Scientist: An exposed loop leucine sits amid the site this antibody Fv addresses on PurS, a subunit of phosphoribosylformylglycinamidine synthase.

The target is: MEETFSVRVDVMLRQEINDPQGLAIANGLRELGYHEVSKVRAGKRIDLQLRAENAEDAITKADSMASSLLANLVIEDYSITLI

The starting binder is: VH: QVQLQESGPGLVQPSQSLSITCTVSGFTGPIPLDHWVRQSPGKGLEWLGVIDNGGNLLYNAAFISRLSISKDNSKSQVFFKMNSLQTNDTAIYFCVRVEGRDRPLAYWGQGTLVTVSA VL: DVLMTQTPLSLPVSLGDQASISCRSSQTSEYSDGNTSLEWYLQKPGQSPKLLIYKVSNRYSGVPDRFSGSGSGTDFTLKISRVEAADLGVYYCFQFLNDQFTFGGGTKLEIK

Here is the predicted structure of the unmutated complex.
Amino acid sequence: MEETFSVRVDVMLRQEINDPQGLAIANGLRELGYHEVSKVRAGKRIDLQLRAENAEDAITKADSMASSLLANLVIEDYSITLI
Amino acid sequence: QVQLQESGPGLVQPSQSLSITCTVSGFTGPIPLDHWVRQSPGKGLEWLGVIDNGGNLLYNAAFISRLSISKDNSKSQVFFKMNSLQTNDTAIYFCVRVEGRDRPLAYWGQGTLVTVSA
Amino acid sequence: DVLMTQTPLSLPVSLGDQASISCRSSQTSEYSDGNTSLEWYLQKPGQSPKLLIYKVSNRYSGVPDRFSGSGSGTDFTLKISRVEAADLGVYYCFQFLNDQFTFGGGTKLEIK
Repeated sequence: MEETFSVRVDVMLRQEINDPQGLAIANGLRELGYHEVSKVRAGKRIDLQLRAENAEDAITKADSMASSLLANLVIEDYSITLI
Repeated sequence: QVQLQESGPGLVQPSQSLSITCTVSGFTGPIPLDHWVRQSPGKGLEWLGVIDNGGNLLYNAAFISRLSISKDNSKSQVFFKMNSLQTNDTAIYFCVRVEGRDRPLAYWGQGTLVTVSA
Repeated sequence: DVLMTQTPLSLPVSLGDQASISCRSSQTSEYSDGNTSLEWYLQKPGQSPKLLIYKVSNRYSGVPDRFSGSGSGTDFTLKISRVEAADLGVYYCFQFLNDQFTFGGGTKLEIK
């Protein structure tokens, strides 16, 4: 008996990796007068629906998808949340 | 039990290519990320490169012109190829798999000795 | 390039002594705020390296609590509170920083 689950996969660069998009955003915010900004990190949110037997199975399947395709495991971290 | 086993040629002549196959068994972790490391008497441990299951790569800049790493996920095999070997490439070559989301080098093969000799 | 400098190169001890091994990185990350990818490995003669410590201070499974890691920025330390014969060998630090994986040069822990 499978159900449909909504899963969120958040993908961010590892903290050791420079983030050019984040740096560009931080500079842009400071040019607009938001001088309180020190660091910006940008990433991807991937929301997907999948069939699974239960919540634990849904997380396991999403984890396999993330480690196979959704994240570059050399430079990125990911996290998975049921939504 | 996670096991990694390198299979390589042993002896290689200068200017030839090196090919090593790493076979991984027993791994059930979330992050199948594989590193290659070598060890020579003059340099200690030397990191060479890394590959994930999607084919994303990073190479040591000193080796990028002559190094190729690939993998076959269906066979749980990782392939290492290095061209234009010289005598200073004599080393023990290791394949290494990480554990967990922090990805430390938890699982090492036994290593395969490659000797480059005229 | 990121360079990892270990000191000392050789550390003679008596069994039961405390040992301290230093690792210094030539660079730091502008985003490194306590989540540093710094690891320690022990290699005994004829064996593959074994993971001891990851993320500066986390002991890997099965590693005795006499091993402790500390440090931040560019300076990191591995301490062994009571050296045993099984602890002898070459210690390496390892870091992922600025898209580079780098080993330190090694520190040999040996009997006086």

How do they meet?

Colleague: That leucine, L73, and its neighbor V74 lie against the heavy chain, while the light chain covers the loop from R14 to N18. All structures and effects on binding here come from computation, not experiment. Numbering is sequential along each chain, and residues without a chain label are the target's.

Scientist: Heavy-chain V50 rests on V74, heavy-chain P32 grazes S67 and L73, and light-chain D99 grazes I17 and I75. Do heavy-chain P32T and V50F with light-chain D99S make a better binder?

Colleague: No, it is predicted to be poorer. The phenylalanine still meets V74, but heavy-chain I31 loses L73 and heavy-chain L33 loses V74. The ring may crowd this patch, though any of the changes could contribute.

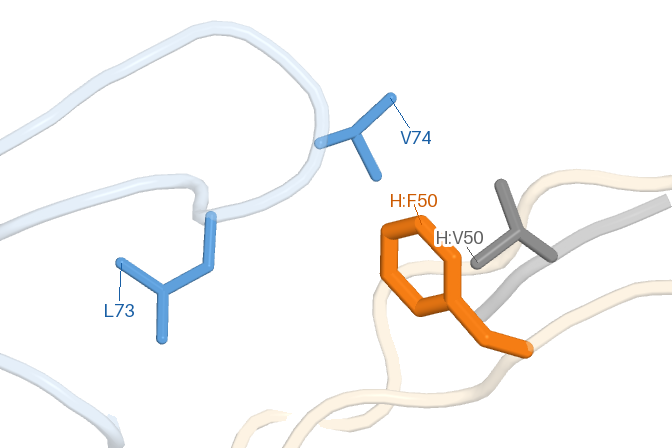
Heavy-chain V50F beside L73 and V74, with the old side chain gray, the new orange and target residues blue. Here and below, any dashes link polar atoms that lie close in one sampled model; the text goes by what most predictions agree on, which may be fewer bonds.

Scientist: Light-chain S37 lies against E16. What is the net effect of light-chain S37G?

Colleague: None is predicted. Glycine gives up the contact, so it probably contributes little.

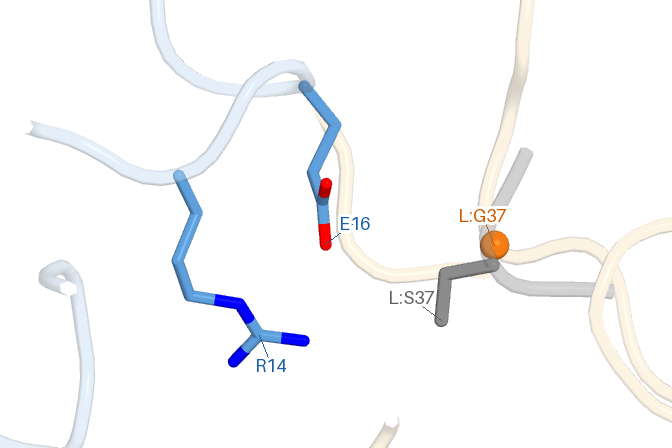
Light-chain S37G near R14 and E16.

Scientist: Heavy-chain R103 forms a salt bridge with D77, hydrogen-bonds to the L73 and E76 backbones, and lies against the like-charged R14. Light-chain S29 skims E16. Do heavy-chain R103M and light-chain S29G leave affinity intact?

Colleague: No, predicted affinity drops. The glycine grazes N18, and methionine touches L73 but cannot supply arginine's polar bonds, a likely cost.

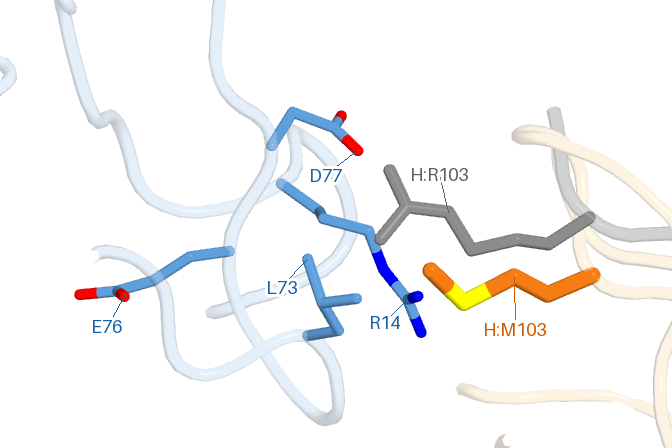
Heavy-chain R103M among R14, L73, E76 and D77.

Scientist: Light-chain Y31 rests on N18 and L23, and heavy-chain N53 brushes S67. Is a variant with light-chain Y31S and heavy-chain N53S and R103H better?

Colleague: No, it is modelled as poorer. Light-chain S31 hydrogen-bonds with Q15 and K39, and the histidine with R14. These apparently fail to replace the arginine's bonds.

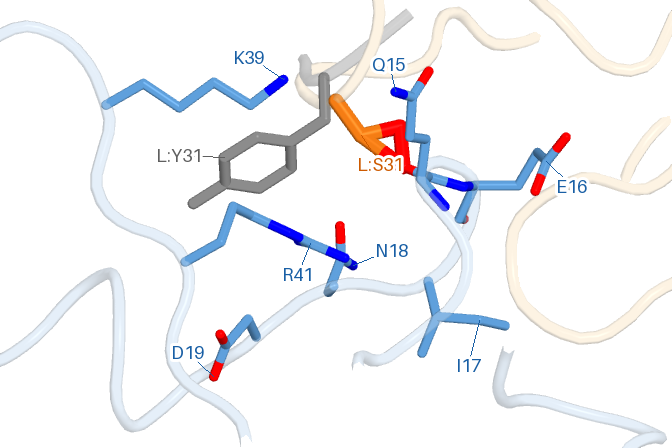
Light-chain Y31S near Q15, N18 and K39.

Scientist: Heavy-chain I31 sits against L73. What does heavy-chain I31V do overall?

Colleague: Predicted binding is unchanged. Valine still reaches L73, so a slightly smaller hydrophobic group seems sufficient.

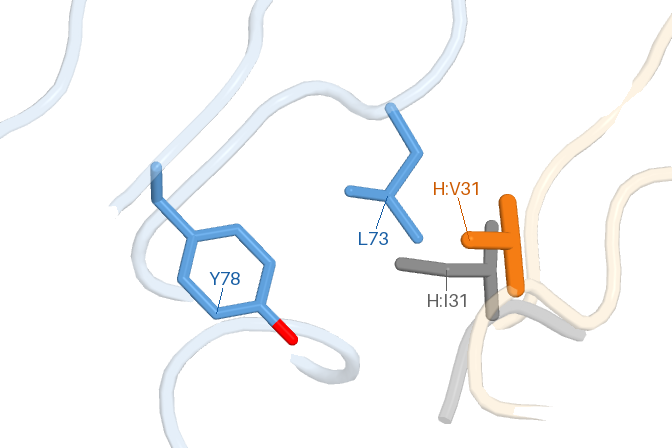
Heavy-chain I31V beside L73 and Y78.

Scientist: Heavy-chain G54 skims S68, and light-chain N98 skims N18. Does affinity survive heavy-chain G54N with light-chain Y31D and N98K?

Colleague: Yes, computed affinity holds. The aspartate pairs with R41 and bonds through its backbone to K39, while the lysine's backbone bonds to that of E16. These may offset the lost tyrosine packing. The starting design remains the running best.

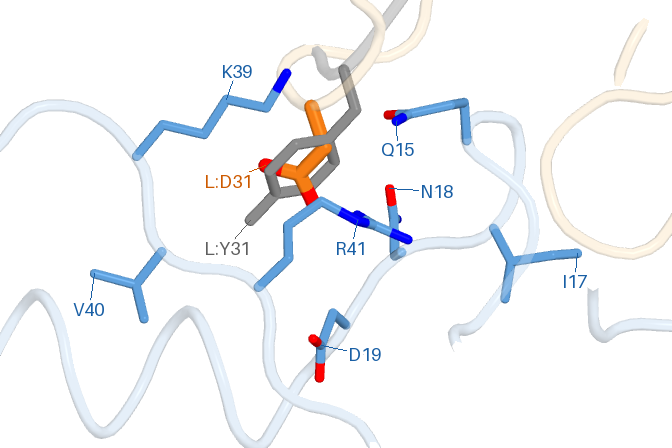
Light-chain Y31D near N18, K39 and R41.

Scientist: Heavy-chain D102 only brushes R14. Does heavy-chain D102Y, with light-chain S37D beside E16, improve the binder?

Colleague: No, it is predicted to bind less well. Tyrosine settles against R14 and D77, but the new aspartate faces the negative E16, and heavy-chain R103 loses its bond to L73. Charge repulsion plausibly contributes.

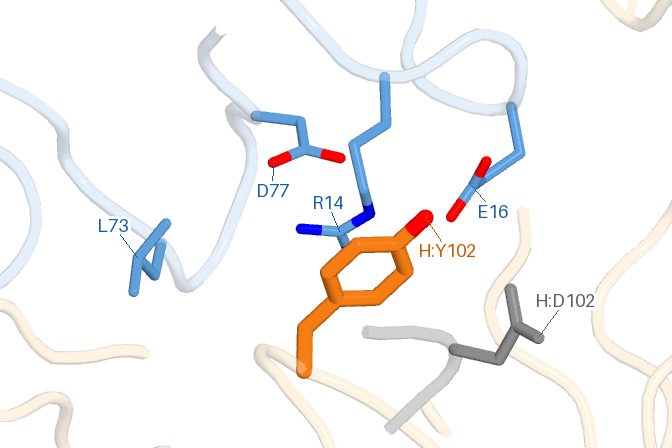
Heavy-chain D102Y near R14 and D77, with the old binder laid onto the new pose.

Scientist: Light-chain N98 and D99 make glancing contacts, the former with N18, the latter with I17 and I75. What is the net effect of light-chain N98D and D99L?

Colleague: A predicted gain, making this the running best. Leucine nestles against I17, light-chain F96 adds contact with E16, and the new aspartate stays peripheral. Giving I17 a hydrophobic partner probably helps, though neither change is tested alone.

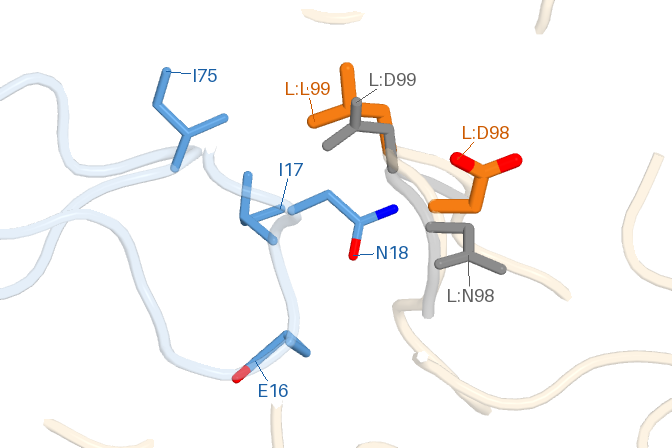
Light-chain D99L and N98D near E16, I17, N18 and I75.

Scientist: Heavy-chain P30 grazes D63, S67 and Y78. Does heavy-chain P30S preserve affinity?

Colleague: Yes, in the prediction. Serine finds no lasting partner, suggesting those faint contacts matter little. The proline stays.

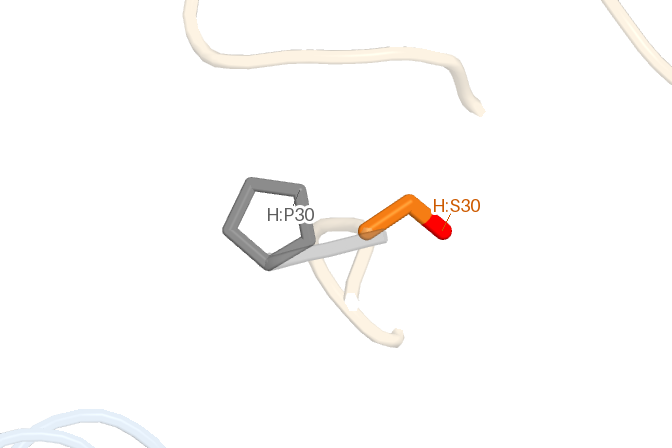
Heavy-chain P30S, with the old binder laid onto the new pose.

Scientist: Heavy-chain P32 just reaches L73. Is the heavy-chain P32R variant a better binder?

Colleague: Yes, it is predicted to be, and becomes the running best. Arginine itself only skims L73, so its contacts don't explain the gain. The effect may be indirect: among other shifts, heavy-chain I31 gains Y78 and light-chain Y31 gains R41.

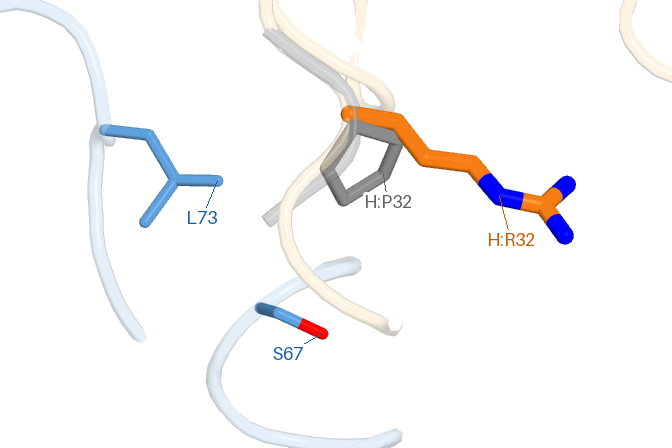
Heavy-chain P32R near S67 and L73.

Scientist: Heavy-chain D52, like heavy-chain R103, bonds to the L73 backbone, while light-chain S29 brushes Q15, E16 and N18. What is the net result of heavy-chain D52G and R103D with light-chain S29R?

Colleague: A large predicted loss. The new arginine meets E16, but neither heavy-chain position keeps its polar bonds. Stripping these while bringing an acid toward D77 probably explains much of it.

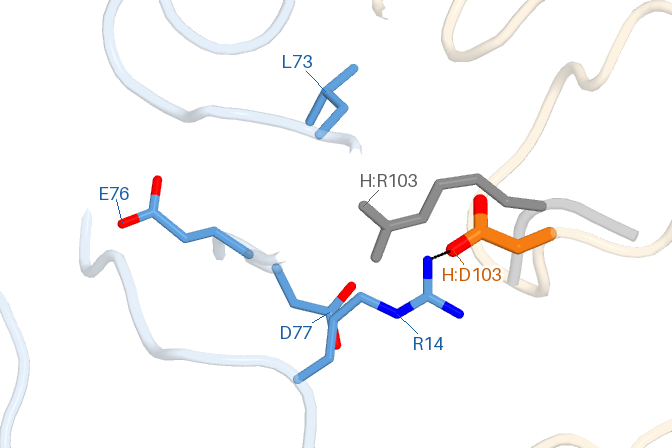
Heavy-chain R103D with R14, L73, E76 and D77.

Scientist: Heavy-chain I31 touches L73 and Y78. Heavy-chain R101 pairs with D63, and both leans on and hydrogen-bonds to Y78. Do heavy-chain I31W and R101L leave affinity intact?

Colleague: No, modelled affinity falls. Tryptophan keeps only L73, and leucine merely grazes D77. Letting go of Y78 and D63 is a likely cause.

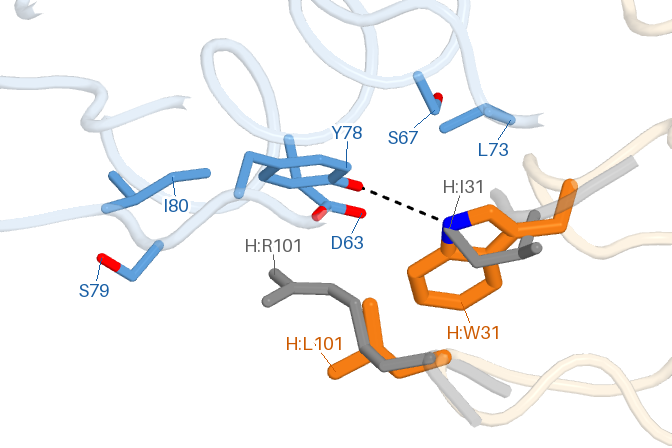
Heavy-chain R101L and I31W near D63, L73 and Y78.

Scientist: Light-chain F96 lies against R14 and I17. Does light-chain F96M, with heavy-chain D52E at the L73 contact, beat the running best?

Colleague: No, they are predicted to be on par. Glutamate keeps the bond to the L73 backbone, and methionine covers R14, E16 and I17. Each seems to fill its predecessor's role, but neither is carried forward.

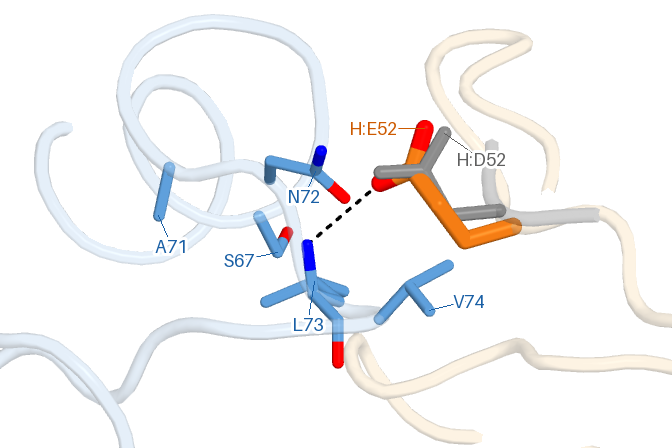
Heavy-chain D52E beside N72, L73 and V74.

Scientist: Light-chain D33 has a salt bridge with K39. What is the net effect of light-chain D33E?

Colleague: None is computed, so aspartate stays. Glutamate hardly reaches K39, suggesting the bridge is dispensable.

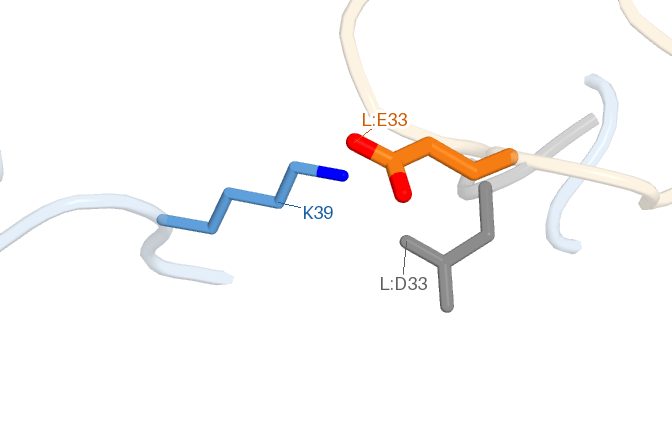
Light-chain D33E near K39.

Scientist: Heavy-chain P30 now rests on D63 and bonds through its backbone to S67. Heavy-chain V98 has no stable contact, and light-chain E30 skims K39. Do heavy-chain P30S and V98T with light-chain E30P leave affinity as it is?

Colleague: No, predicted affinity actually rises, and this becomes the running best. Serine hydrogen-bonds to D63, which loses its bridge to heavy-chain R101. The new proline lies against N18 with its backbone bonded to K39, while threonine stays off the target. Since heavy-chain P30S alone is neutral in an earlier background, the gain may depend on its companions, perhaps through proline steadying the light-chain loop.

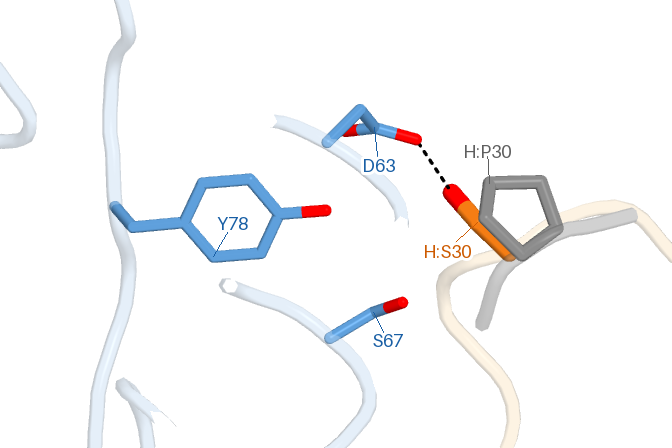
Heavy-chain P30S near D63, S67 and Y78.

Scientist: Light-chain S29 brushes E16 and N18. Is the light-chain S29F variant better?

Colleague: No, predicted binding is comparable, and serine stays. The ring finds no steady partner, probably because it sits at the rim.

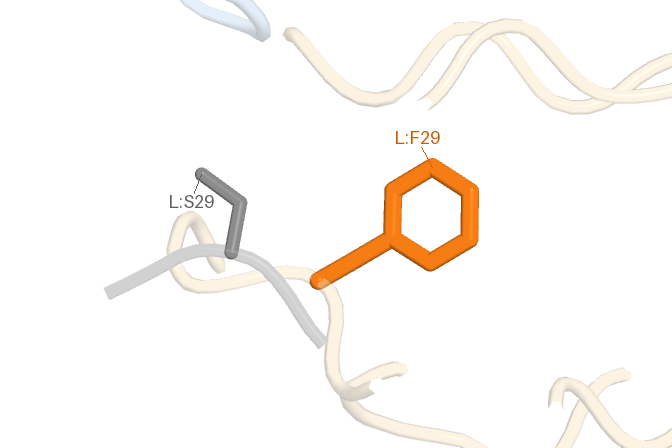
Light-chain S29F, with the old binder laid onto the new pose.

Scientist: Heavy-chain R103 still engages R14, L73, E76 and D77. What is the net effect of heavy-chain R103S?

Colleague: A loss in predicted binding. Serine only grazes R14 and appears too short for the other partners. This change stands alone, so it supports the idea that losing the arginine also hurts the earlier combinations.

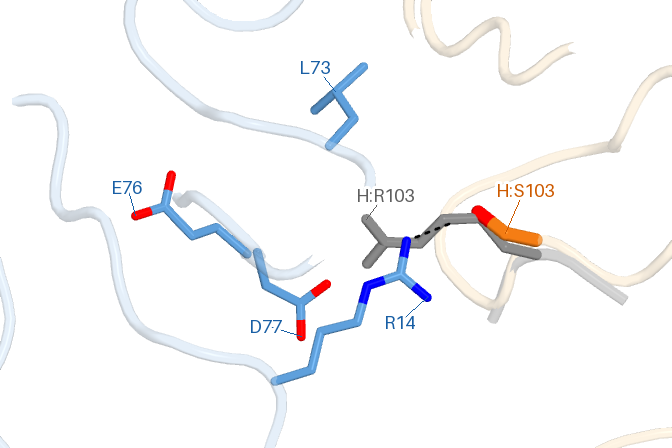
Heavy-chain R103S with R14, L73, E76 and D77.

Scientist: Heavy-chain V50 still rests on V74, and light-chain D33 now just skims Q15 and K39. Does affinity hold with heavy-chain V50G and light-chain D33E?

Colleague: No, predicted affinity drops sharply. Neither new residue keeps a stable contact, and heavy-chain L33 loses L73. Given the earlier neutral result for light-chain D33E, a gap beside V74 is the likelier cause.

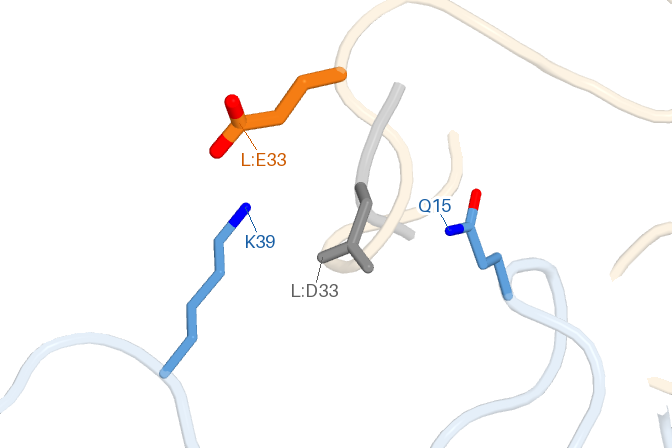
Light-chain D33E near Q15 and K39.

Scientist: Which design comes out best overall?

Colleague: The one carrying heavy-chain P30S, P32R and V98T with light-chain E30P, N98D and D99L. It is predicted to bind far better than the start, and its modelled interface is confident.

Its sequence is: VH: QVQLQESGPGLVQPSQSLSITCTVSGFTGSIRLDHWVRQSPGKGLEWLGVIDNGGNLLYNAAFISRLSISKDNSKSQVFFKMNSLQTNDTAIYFCVRTEGRDRPLAYWGQGTLVTVSA VL: DVLMTQTPLSLPVSLGDQASISCRSSQTSPYSDGNTSLEWYLQKPGQSPKLLIYKVSNRYSGVPDRFSGSGSGTDFTLKISRVEAADLGVYYCFQFLDLQFTFGGGTKLEIK

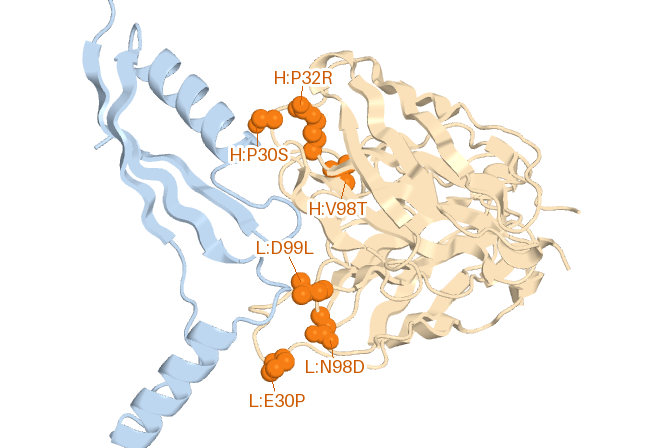
The final complex, with the target pale blue, the binder pale orange and side chains that differ from the start as orange spheres.

Scientist: So what does this target want from a binder?

Colleague: The predictions most clearly favor arginine at heavy-chain 103, reaching D77 and the L73 and E76 backbones despite the nearby R14. They also favor medium-sized hydrophobic side chains around L73 and V74, supplied by heavy-chain L33, V50 and L58, with aspartate or glutamate at heavy-chain 52 bonding to the L73 backbone.

On one flank, heavy-chain I31 and R101 hold Y78, and heavy-chain S30 bonds to D63. Arginine is favored at heavy-chain 32 despite little direct contact. On the other flank, I17 suits hydrophobic partners, leucine at light-chain 99 and phenylalanine or methionine at light-chain 96, while light-chain P30 and Y31 cover N18 and K39.

The predictions argue against replacing heavy-chain R103. With less certainty, because the changes come in groups, they also disfavor glycine or a bulky ring at heavy-chain 50, an acid at light-chain 37 facing E16, and giving up the hold on Y78.